The target is a transposase IS200-like domain-containing protein from Brumimicrobium.

Target sequence: MDNLDQVHCHAWIHCLISTKDETPSIQLHFKEELHELIQATFSSMGSTVRIINSSPTHLNCLFNLNPSKSVQEIIDKVRDVSSQFINSKTGVDKQSIWEEDFSCISVDATNIEEVYSFIRDQEIRNLQNNNISEFSQFLEVHGVDLEAAE

Starting binder sequence: QSEQAREDREMLVKLFKYITKFPEAVEKLSGGVKYEMRKYIRMALAGAVELDPEERAAGQAALAILEAQ

Predicted starting complex, target first:
């Protein structure tokens, strides 16, 4: 605890996880409670969450990495706790909710607000102002260089 | 607003071309990234931006590639 107060490390991570087989396991009626639980789980691992959002099949998190833990450790705990919660809400016992693969990428400080906005706006149904810009930035952060196809 | 609509269309057309030109690189992306690609392509094809017939065909081809993976 106190030793972490002497470490000045700010590594922001954008993490995406998908439900198994894209099953719509994240239901609207418990979505906010799920997000609060996930945020508390990150906090218990020493990681600060900037934003969480989800669709019925995908969860996006932007968090500050605890420098004493791996991304794998943190995400494994998040998936375990959230799977137990979702199973308790849907009546499906002992099933894995999440795909085993996940995407985690470091986010440069100049891109934090754009990634935040992309995660915030996940449920916008049309391509309004800034949605495409946010998506373009999301692709760039995840290593997709659209200019390479020109 | 019309300049923004043009920029949105141009970005989506670049995405269609990227997927078509680099399908192996796209296949290596996480399921979450590919899901977002499919979502935006579907919105474009559903009329969220104005696509000419050639651009629409390119979007349909890109979506088919993603759905086959």
């Amino acid at each position: 605890m106190d030793n972490l107060d002497q470490v000045h490390c700010h590594a922001w991570i954008h993490c995406l996880i998908s439900t198994k087989d894209e099953t719509p396991s994240i239901q609207l009626h418990f979505k906010e409670e799920l997000h609060e639980l996930i945020q508390a789980t990150f906090s218990s691992m020493g990681s600060t969450v900037r934003i969480i959002n989800s669709s019925p099949t995908h969860l996006n998190c932007l968090f500050n990495l605890n420098p004493s833990k791996s991304v794998q450790e943190i995400i494994d705990k998040v998936r375990d706790v959230s799977s137990q919660f979702i199973n308790s809400k849907t009546g499906v016992d002992k099933q894995s909710i999440w795909e085993e693969d996940f995407s985690c990428i470091s986010v440069d400080a100049t891109n934090i607000e754009e990634v935040y906005s992309f995660i915030r706006d996940q449920e916008i149904r049309n391509l309004q102002n800034n949605n495409i810009s946010e998506f373009s930035q999301f692709l760039e952060v995840h290593g997709v260089d659209l200019e390479a196809a020109e | 607003q019309s300049e923004q609509a043009r920029e949105d269309r141009e970005m989506l057309v670049k995405l269609f071309k990227y997927i078509t030109k680099f399908p192996e690189a796209v296949e290596k992306l996480s399921g979450g990234v590919k899901y977002e690609m499919r979502k935006y392509i579907r919105m474009a094809l559903a009329g969220a931006v104005e696509l000419d017939p050639e651009e629409r065909a390119a979007g349909q081809a890109a979506l088919a590639i993603l759905e086959a993976q």

All structures and changes in binding described here are computed predictions, with no laboratory measurement behind them.

What does Asp8Ser + Lys14Asn do to the starting binder, whose Asp8 rests against target Ile132 and whose Lys14 forms a salt bridge with target Glu147 and touches Glu150?

Predicted binding is about the same, so the starting binder remains the parent sequence, the best so far and the basis for the next variant. The binder shifts, with Ser8 hydrogen-bonding to the backbone of target Asn130 and Asn14 to target Glu150. These bonds may offset lost contacts, including a salt bridge from binder Arg38 to target Glu22.

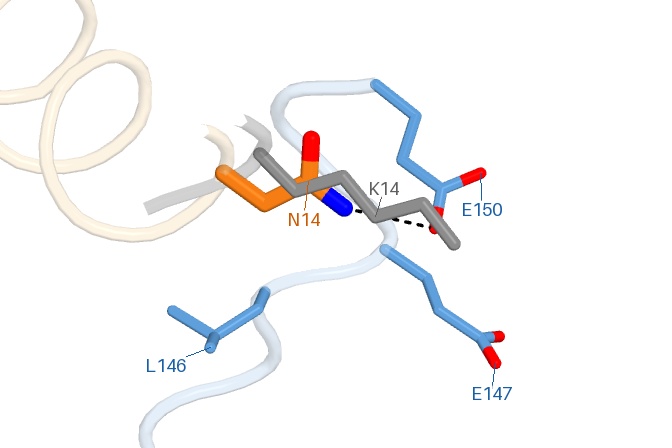
Lys14Asn is shown near target Glu147 and Glu150, with the old side chain gray, the new one orange and target residues blue. In every panel, a dashed line is a polar contact in that particular model; the description keeps to bonds found in a majority of the models.

How does Leu12Ile + Tyr18Thr + Ser30Val + Lys39Arg fare? In the binder, Leu12 touches target Ile132, Tyr18 lies across target Val144, Asp145, Leu146 and Ala149, Ser30 grazes target Asp101 and Ser103, and Lys39 hydrogen-bonds to the backbone of target Gln122.

The result is a large predicted loss, with no reliable placement of the binder. Threonine may be too small to cover the surface under the tyrosine ring, though the other substitutions could contribute.

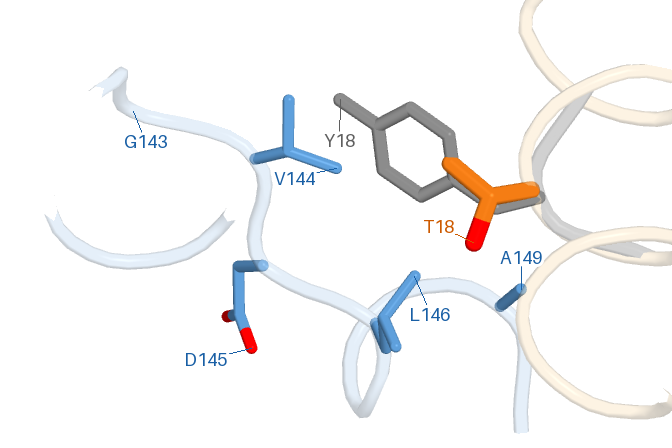
Tyr18Thr is shown with target Val144, Asp145, Leu146 and Ala149.

What follows from Gln4Asn + Lys17Tyr + Phe22Ile + Gly32Glu? Binder Phe22 contacts target Ala148 and Ala149. The others make only glancing contact: Gln4 with target Asn129, Lys17 with target Ala149, and Gly32 with target Leu16, Ser18 and His58.

This variant is predicted to impair binding severely, and its position on the target is uncertain. One possible cause is the charged side chain introduced beside hydrophobic target Leu16.

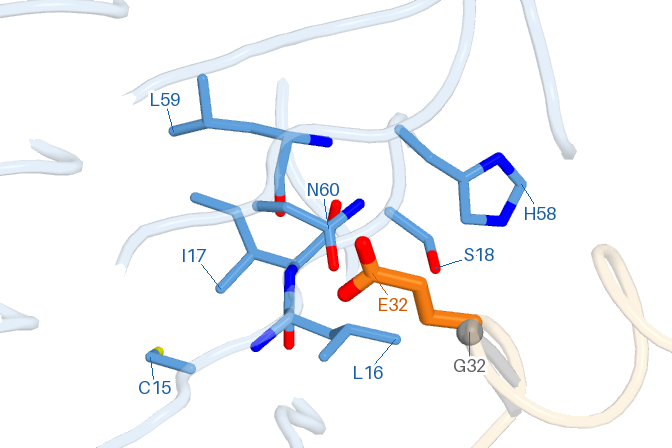
Gly32Glu is shown with target Leu16, Ser18 and His58.

What about Lys17Leu + Gly32Asp, where binder Lys17 again only brushes target Ala149, and Gly32 target Leu16, Ser18 and His58?

This brings a predicted loss, without a dependable bound structure. An acid at binder position 32 may be unwelcome, but both variants carrying one also change position 17, so the effects cannot be separated.

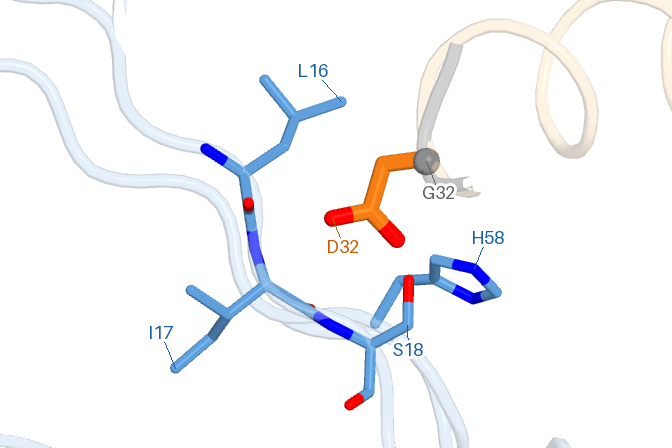
Gly32Asp is shown with target Leu16, Ser18 and His58.

Binder Arg38 pairs with target Glu22, and Lys39 hydrogen-bonds to the backbone of target Gln122. What is the effect of Arg38Ser + Lys39Pro?

The pair is predicted to impair binding, and no trustworthy complex emerges. Proline lacks the backbone NH that a helix uses for hydrogen bonding and probably distorts the binder's third helix. The missing salt bridge is a weaker explanation, since the first variant loses it without net harm.

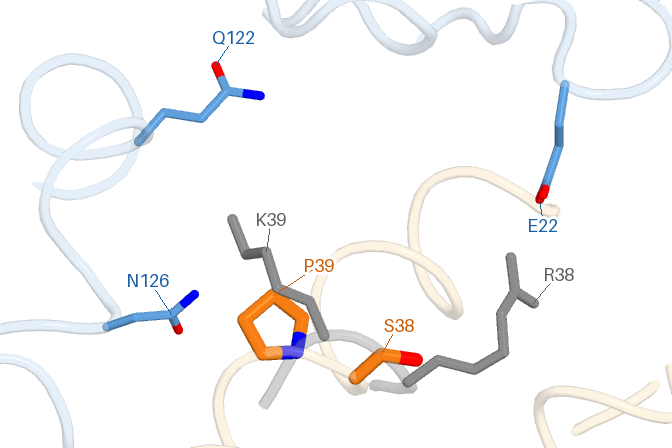
Arg38Ser + Lys39Pro is shown with target Glu22, Gln122 and Asn126.

What happens with Tyr18Phe + Gly31Ala, given that binder Tyr18 covers target Val144, Asp145, Leu146 and Ala149, while Gly31 skims target Ser18, His58 and Asp101?

The prediction is essentially unchanged. Binder Phe18 keeps the same partners, and Ala31 just reaches target Asp101. This suggests that the ring does the packing at position 18 and the hydroxyl is dispensable.

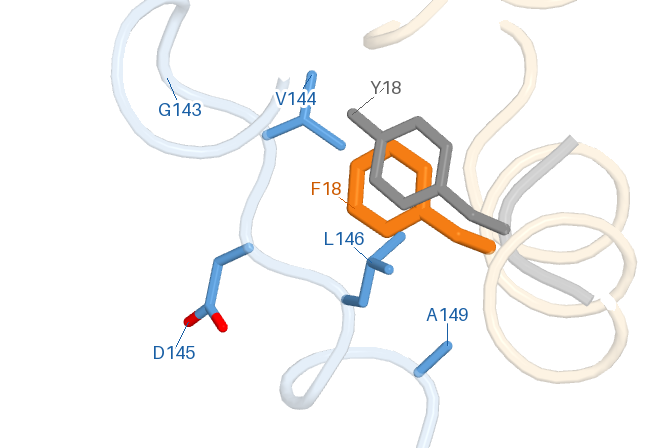
Tyr18Phe is shown with target Val144, Asp145, Leu146 and Ala149.

How does Lys14Thr + Gly32Met + Lys39Glu + Tyr40Val compare with the parent sequence? There, binder Lys14 meets target Glu147 and Glu150, Gly32 sits near target Leu16, Lys39 bonds to target Gln122, and Tyr40 lies against target Phe118, Leu127 and Phe135.

Predicted binding holds level, and the parent sequence stays. Binder Met32 reaches target His14, Cys15, Leu16, Ser103 and Ile105, with a backbone hydrogen bond to Ser103. Thr14 touches target Leu146 and Glu150, Val40 keeps only target Phe135, and Glu39 has no lasting partner. Position 32 can evidently hold a flexible, nonpolar side chain, whose packing may balance losses elsewhere.

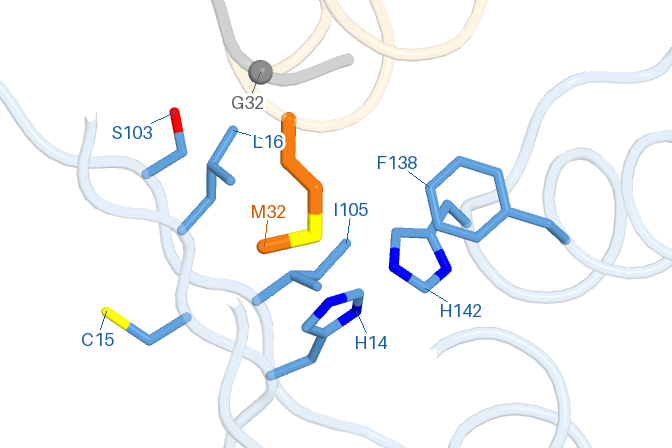
Gly32Met is shown with target His14, Cys15, Leu16, Ser103 and Ile105.

What comes of Met11Arg + Lys14Arg + Tyr18His + Leu29Pro? Binder Met11 nestles among target Ile132, Phe135, Ser136 and Leu146, Lys14 pairs with target Glu147, and Tyr18 and Leu29 both touch target Val144.

The predicted loss is large, and the binder cannot be placed with confidence. Arginine at position 11 would bring charge into a mostly hydrophobic patch, a plausible cause, although histidine and proline may also spoil the packing around target Val144.

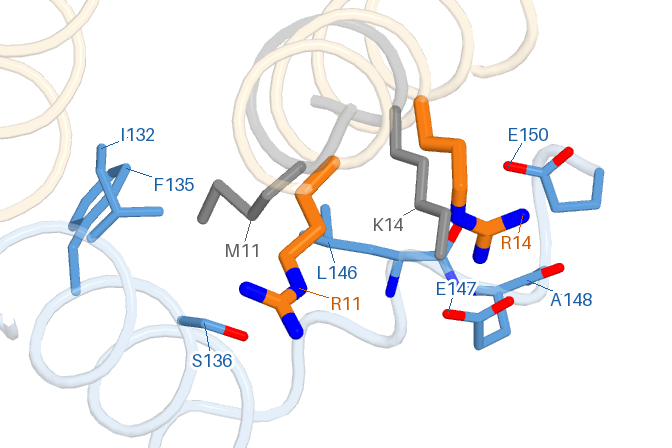
Met11Arg + Lys14Arg is shown with target Ile132, Phe135, Leu146 and Glu147.

Binder Leu15 sits against target Phe135 and Leu146, and Phe22 against target Ala148 and Ala149. What does Leu15Arg + Phe22Met do?

It is predicted to impair binding greatly, leaving no reliable arrangement of the two proteins. Burying a charge between target Phe135 and Leu146 seems the likelier problem, because methionine at least keeps position 22 nonpolar.

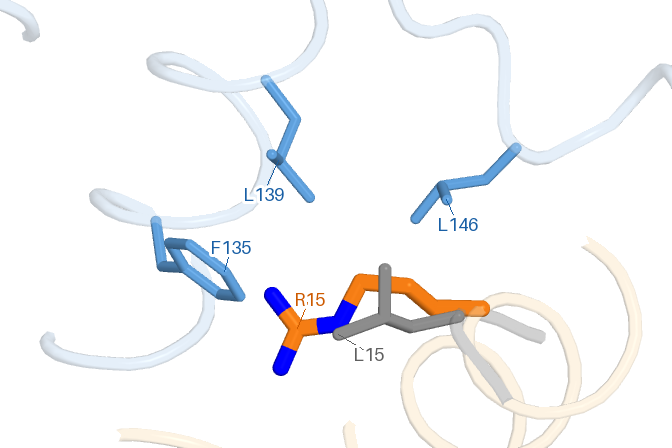
Leu15Arg is shown with target Phe135, Leu139 and Leu146.

How does Lys21Arg + Tyr35Phe + Glu36Met + Ala48Glu turn out? Binder Lys21 touches target Ala149, Tyr35 target His58, Glu36 target Phe118 and Phe138, and Ala48 target Leu127.

A large predicted gain makes this the new parent sequence. The binder shifts so that Met36 contacts target Ser103, Phe135 and Phe138, and Phe35 lies along target Asp101, Phe102 and Ser103. Arg21 hydrogen-bonds to the backbone of target Ala149, and the Gly32 backbone to target Ser103. Glu48 makes no steady contact, and the links to target Glu22 and Gln122 disappear. Replacing an acid with methionine among aromatic rings probably helps, but no substitution is tested alone.

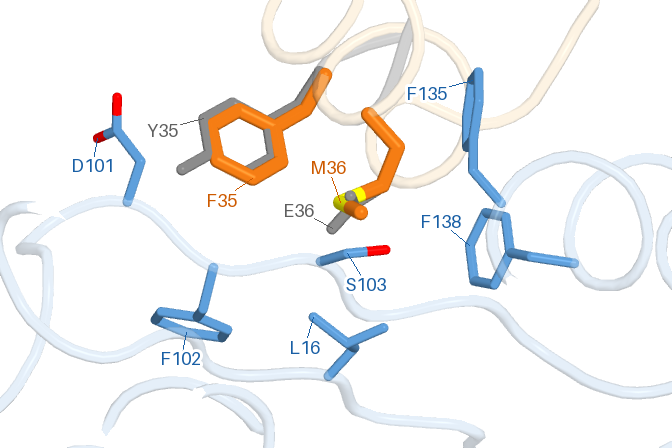
Tyr35Phe + Glu36Met is shown with target Asp101, Phe102, Ser103, Phe135 and Phe138.

Binder Met37 contacts target Leu139 and Val144, while Tyr40 now meets target Asn131, Ile132 and Phe135. What results from Met37Trp + Tyr40Gln?

There is a large predicted loss, and the binding geometry becomes uncertain. Rigid, bulky tryptophan may not fit where methionine does, and glutamine may cover target Phe135 poorly.

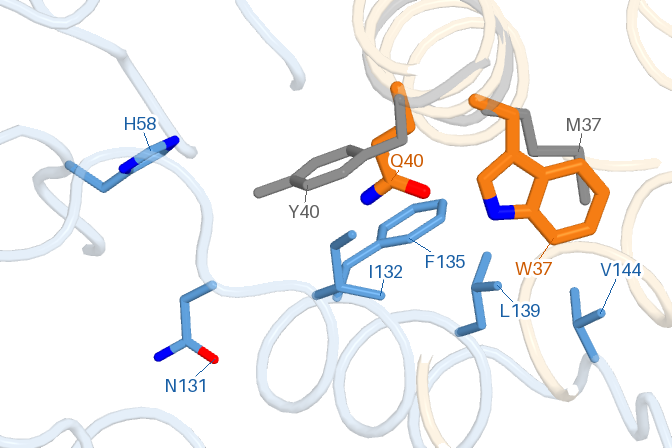
Met37Trp + Tyr40Gln is shown with target Ile132, Phe135, Leu139 and Val144.

What does Leu15Val + Tyr40His do, with binder Leu15 resting on target Phe135 and Leu146, and Tyr40 on target Asn131, Ile132 and Phe135?

This variant is predicted to improve binding, and both substitutions carry forward. Binder Val15 touches target Phe135, Leu139 and Leu146, while His40 keeps only Phe135. Leu12 gains contact with target Ile132, though Met11 loses target Phe135 and Leu146. Smaller side chains may let the helices settle differently, but the contacts do not clearly explain the gain.

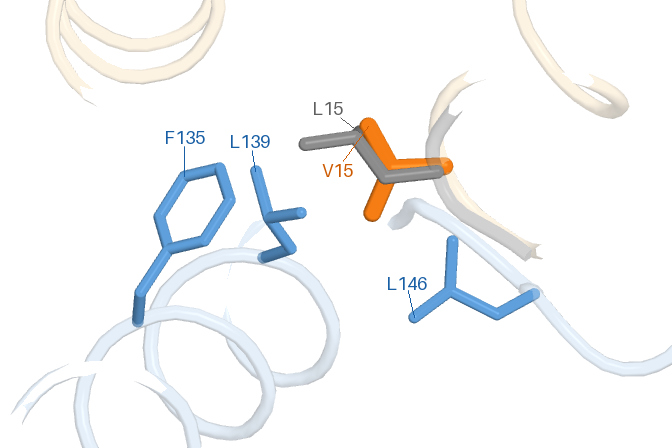
Leu15Val is shown with target Phe135, Leu139 and Leu146.

The backbone of binder Gly32 hydrogen-bonds to target Ser103, and Met36 lies among target Leu16, Ser103, Phe135 and Phe138. How does Gly32Asn + Met36Phe fare?

The substitutions are predicted to impair binding sharply, with no convincing placement on the target. A rigid ring may crowd the space that methionine bends into, and polar asparagine may suit position 32 poorly.

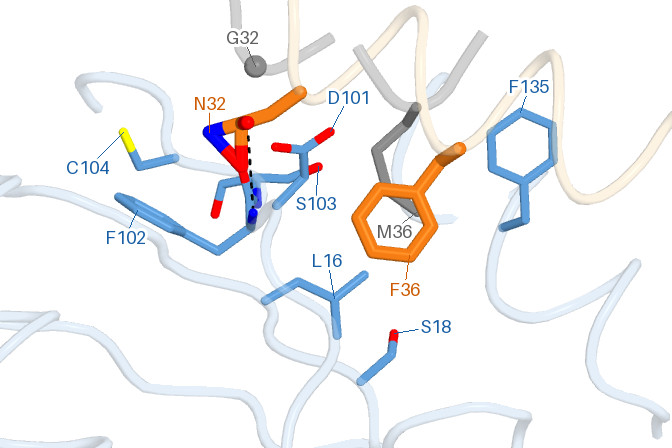
Gly32Asn + Met36Phe is shown with target Leu16, Ser103 and Phe135.

What is the effect of Asp8Asn + Leu12Glu + Leu29Asp + Phe35Leu? Binder Asp8 hydrogen-bonds to target Asn130 and, like Leu12, touches target Ile132. Leu29 meets target Val144, and Phe35 spans target Asp101 to Ser103.

A large predicted loss follows, and the complex is too uncertain to interpret. Acids replace leucines that face hydrophobic side chains, so the cost of stripping water from those charges is a likely contributor.

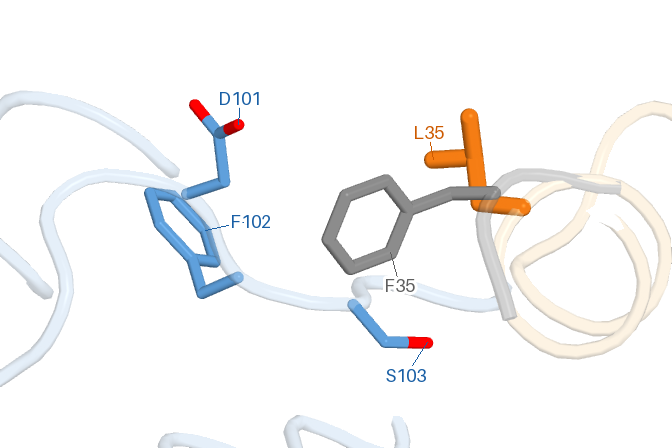
Phe35Leu is shown with target Asp101, Phe102 and Ser103.

Binder Leu12 touches target Ile132, and Val33 touches target Ile105 and His142. What happens with Leu12Met + Val33Ile?

The variant gives a predicted gain and becomes the parent sequence. Binder Met12 reaches target Phe135 as well as Ile132, Ile33 keeps the same partners, and Val49 also comes against target Ile132. Slightly longer nonpolar side chains probably fill the interface more fully, though either substitution could be responsible.

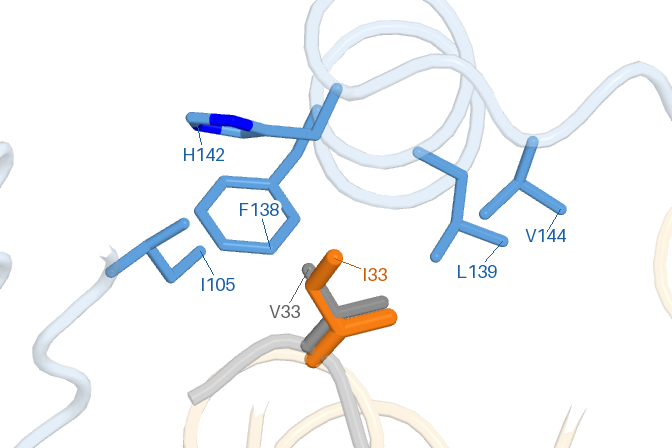
Val33Ile is shown with target Ile105, Phe138 and His142.

What follows from Tyr18Met + Phe22Tyr, where binder Tyr18 covers target Val144, Asp145, Leu146 and Ala149, and Phe22 meets target Ala148 and Ala149?

Predicted binding hardly moves, so the parent sequence is retained. Binder Met18 keeps target Val144, Leu146 and Ala149, and Tyr22 keeps Ala149. A sizeable hydrophobic side chain seems sufficient at position 18, even without a ring.

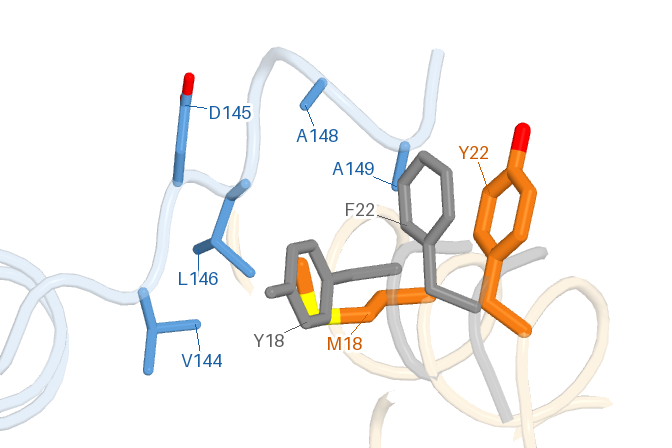
Tyr18Met + Phe22Tyr is shown with target Val144, Leu146, Ala148 and Ala149.

How does Tyr18His + His40Tyr compare, given that binder Tyr18 covers that same target stretch and His40 touches target Phe135?

It is predicted to impair binding. Binder His18 touches target Val144 and hydrogen-bonds to the Asp145 backbone, but gives up Leu146 and Ala149. Tyr40 adds target Ile132, while Asp8 loses its bond to target Asn130. Reduced hydrophobic coverage at position 18 may be the cause, as may the return to tyrosine at position 40.

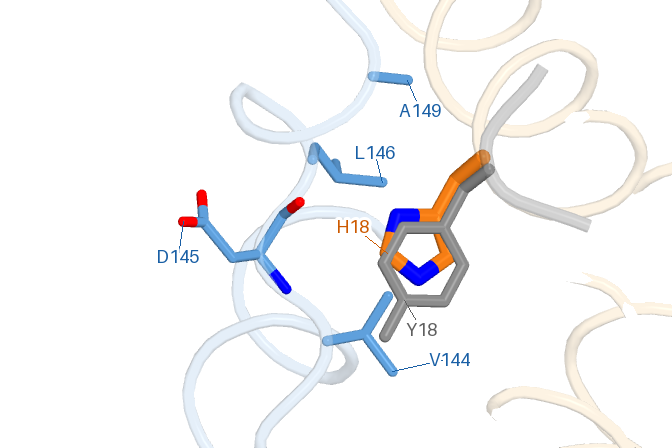
Tyr18His is shown with target Val144, Asp145, Leu146 and Ala149.

Binder Met11 contacts target Ile132 and Ser136, and Met12 contacts target Ile132 and Phe135. What does Met11Ala + Met12Gln do?

The outcome is a large predicted loss. Both new residues only graze target Ile132, binder Val15 loses target Phe135, and Gly32 loses its bond to target Ser103. The methionines together appear to anchor the first helix in a way that a short side chain and a polar one cannot.

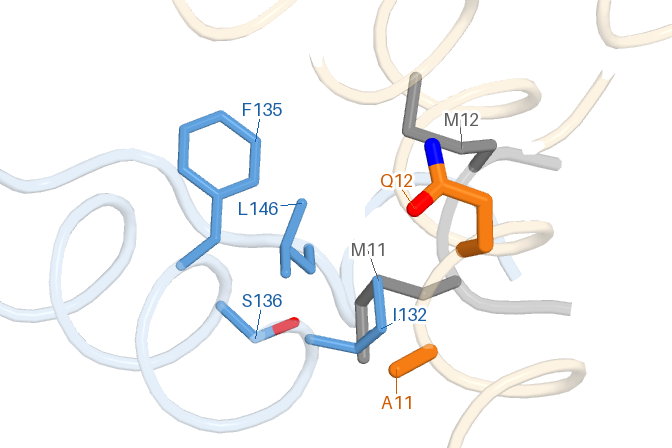
Met11Ala + Met12Gln is shown with target Ile132, Phe135, Ser136 and Leu146.

The best design overall carries Leu12Met + Leu15Val + Lys21Arg + Val33Ile + Tyr35Phe + Glu36Met + Tyr40His + Ala48Glu. It shows a large predicted gain over the starting binder, and its interface is modelled with confidence.

Final binder sequence: QSEQAREDREMMVKVFKYITRFPEAVEKLSGGIKFMMRKHIRMALAGEVELDPEERAAGQAALAILEAQ

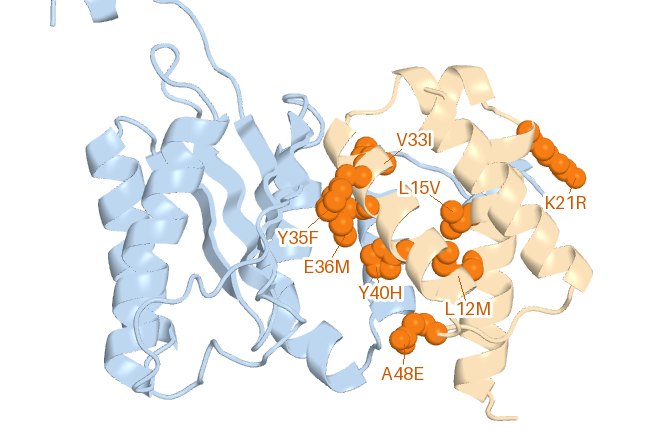
The whole final complex is shown with the target pale blue, the binder pale orange and side chains that differ from the start as orange spheres.

The predictions favor a binder that covers target Ile132, Phe135, Phe138, Leu139, Val144 and Leu146 with well-fitted nonpolar side chains. On the binder's first helix, that means methionines at 11 and 12, valine or leucine at 15, and tyrosine, phenylalanine or methionine at 18, supported by Phe22 and Leu29 in the loops. On its third helix, they favor flexible methionines at 36 and 37, isoleucine at 33 against target Ile105, phenylalanine at 35 along target Asp101 to Ser103, and histidine at 40. Hydrogen bonds from binder Asp8, Arg21 and the Gly32 backbone supplement this packing, while the starting salt bridges appear dispensable.

Because substitutions come in groups, each individual preference is an inference. With that caution, the predictions favor avoiding charge at binder positions 11, 12, 15 and 29, acids or asparagine at 32, smaller polar residues at 18, bulky rings at 36 and 37, and proline within the third helix.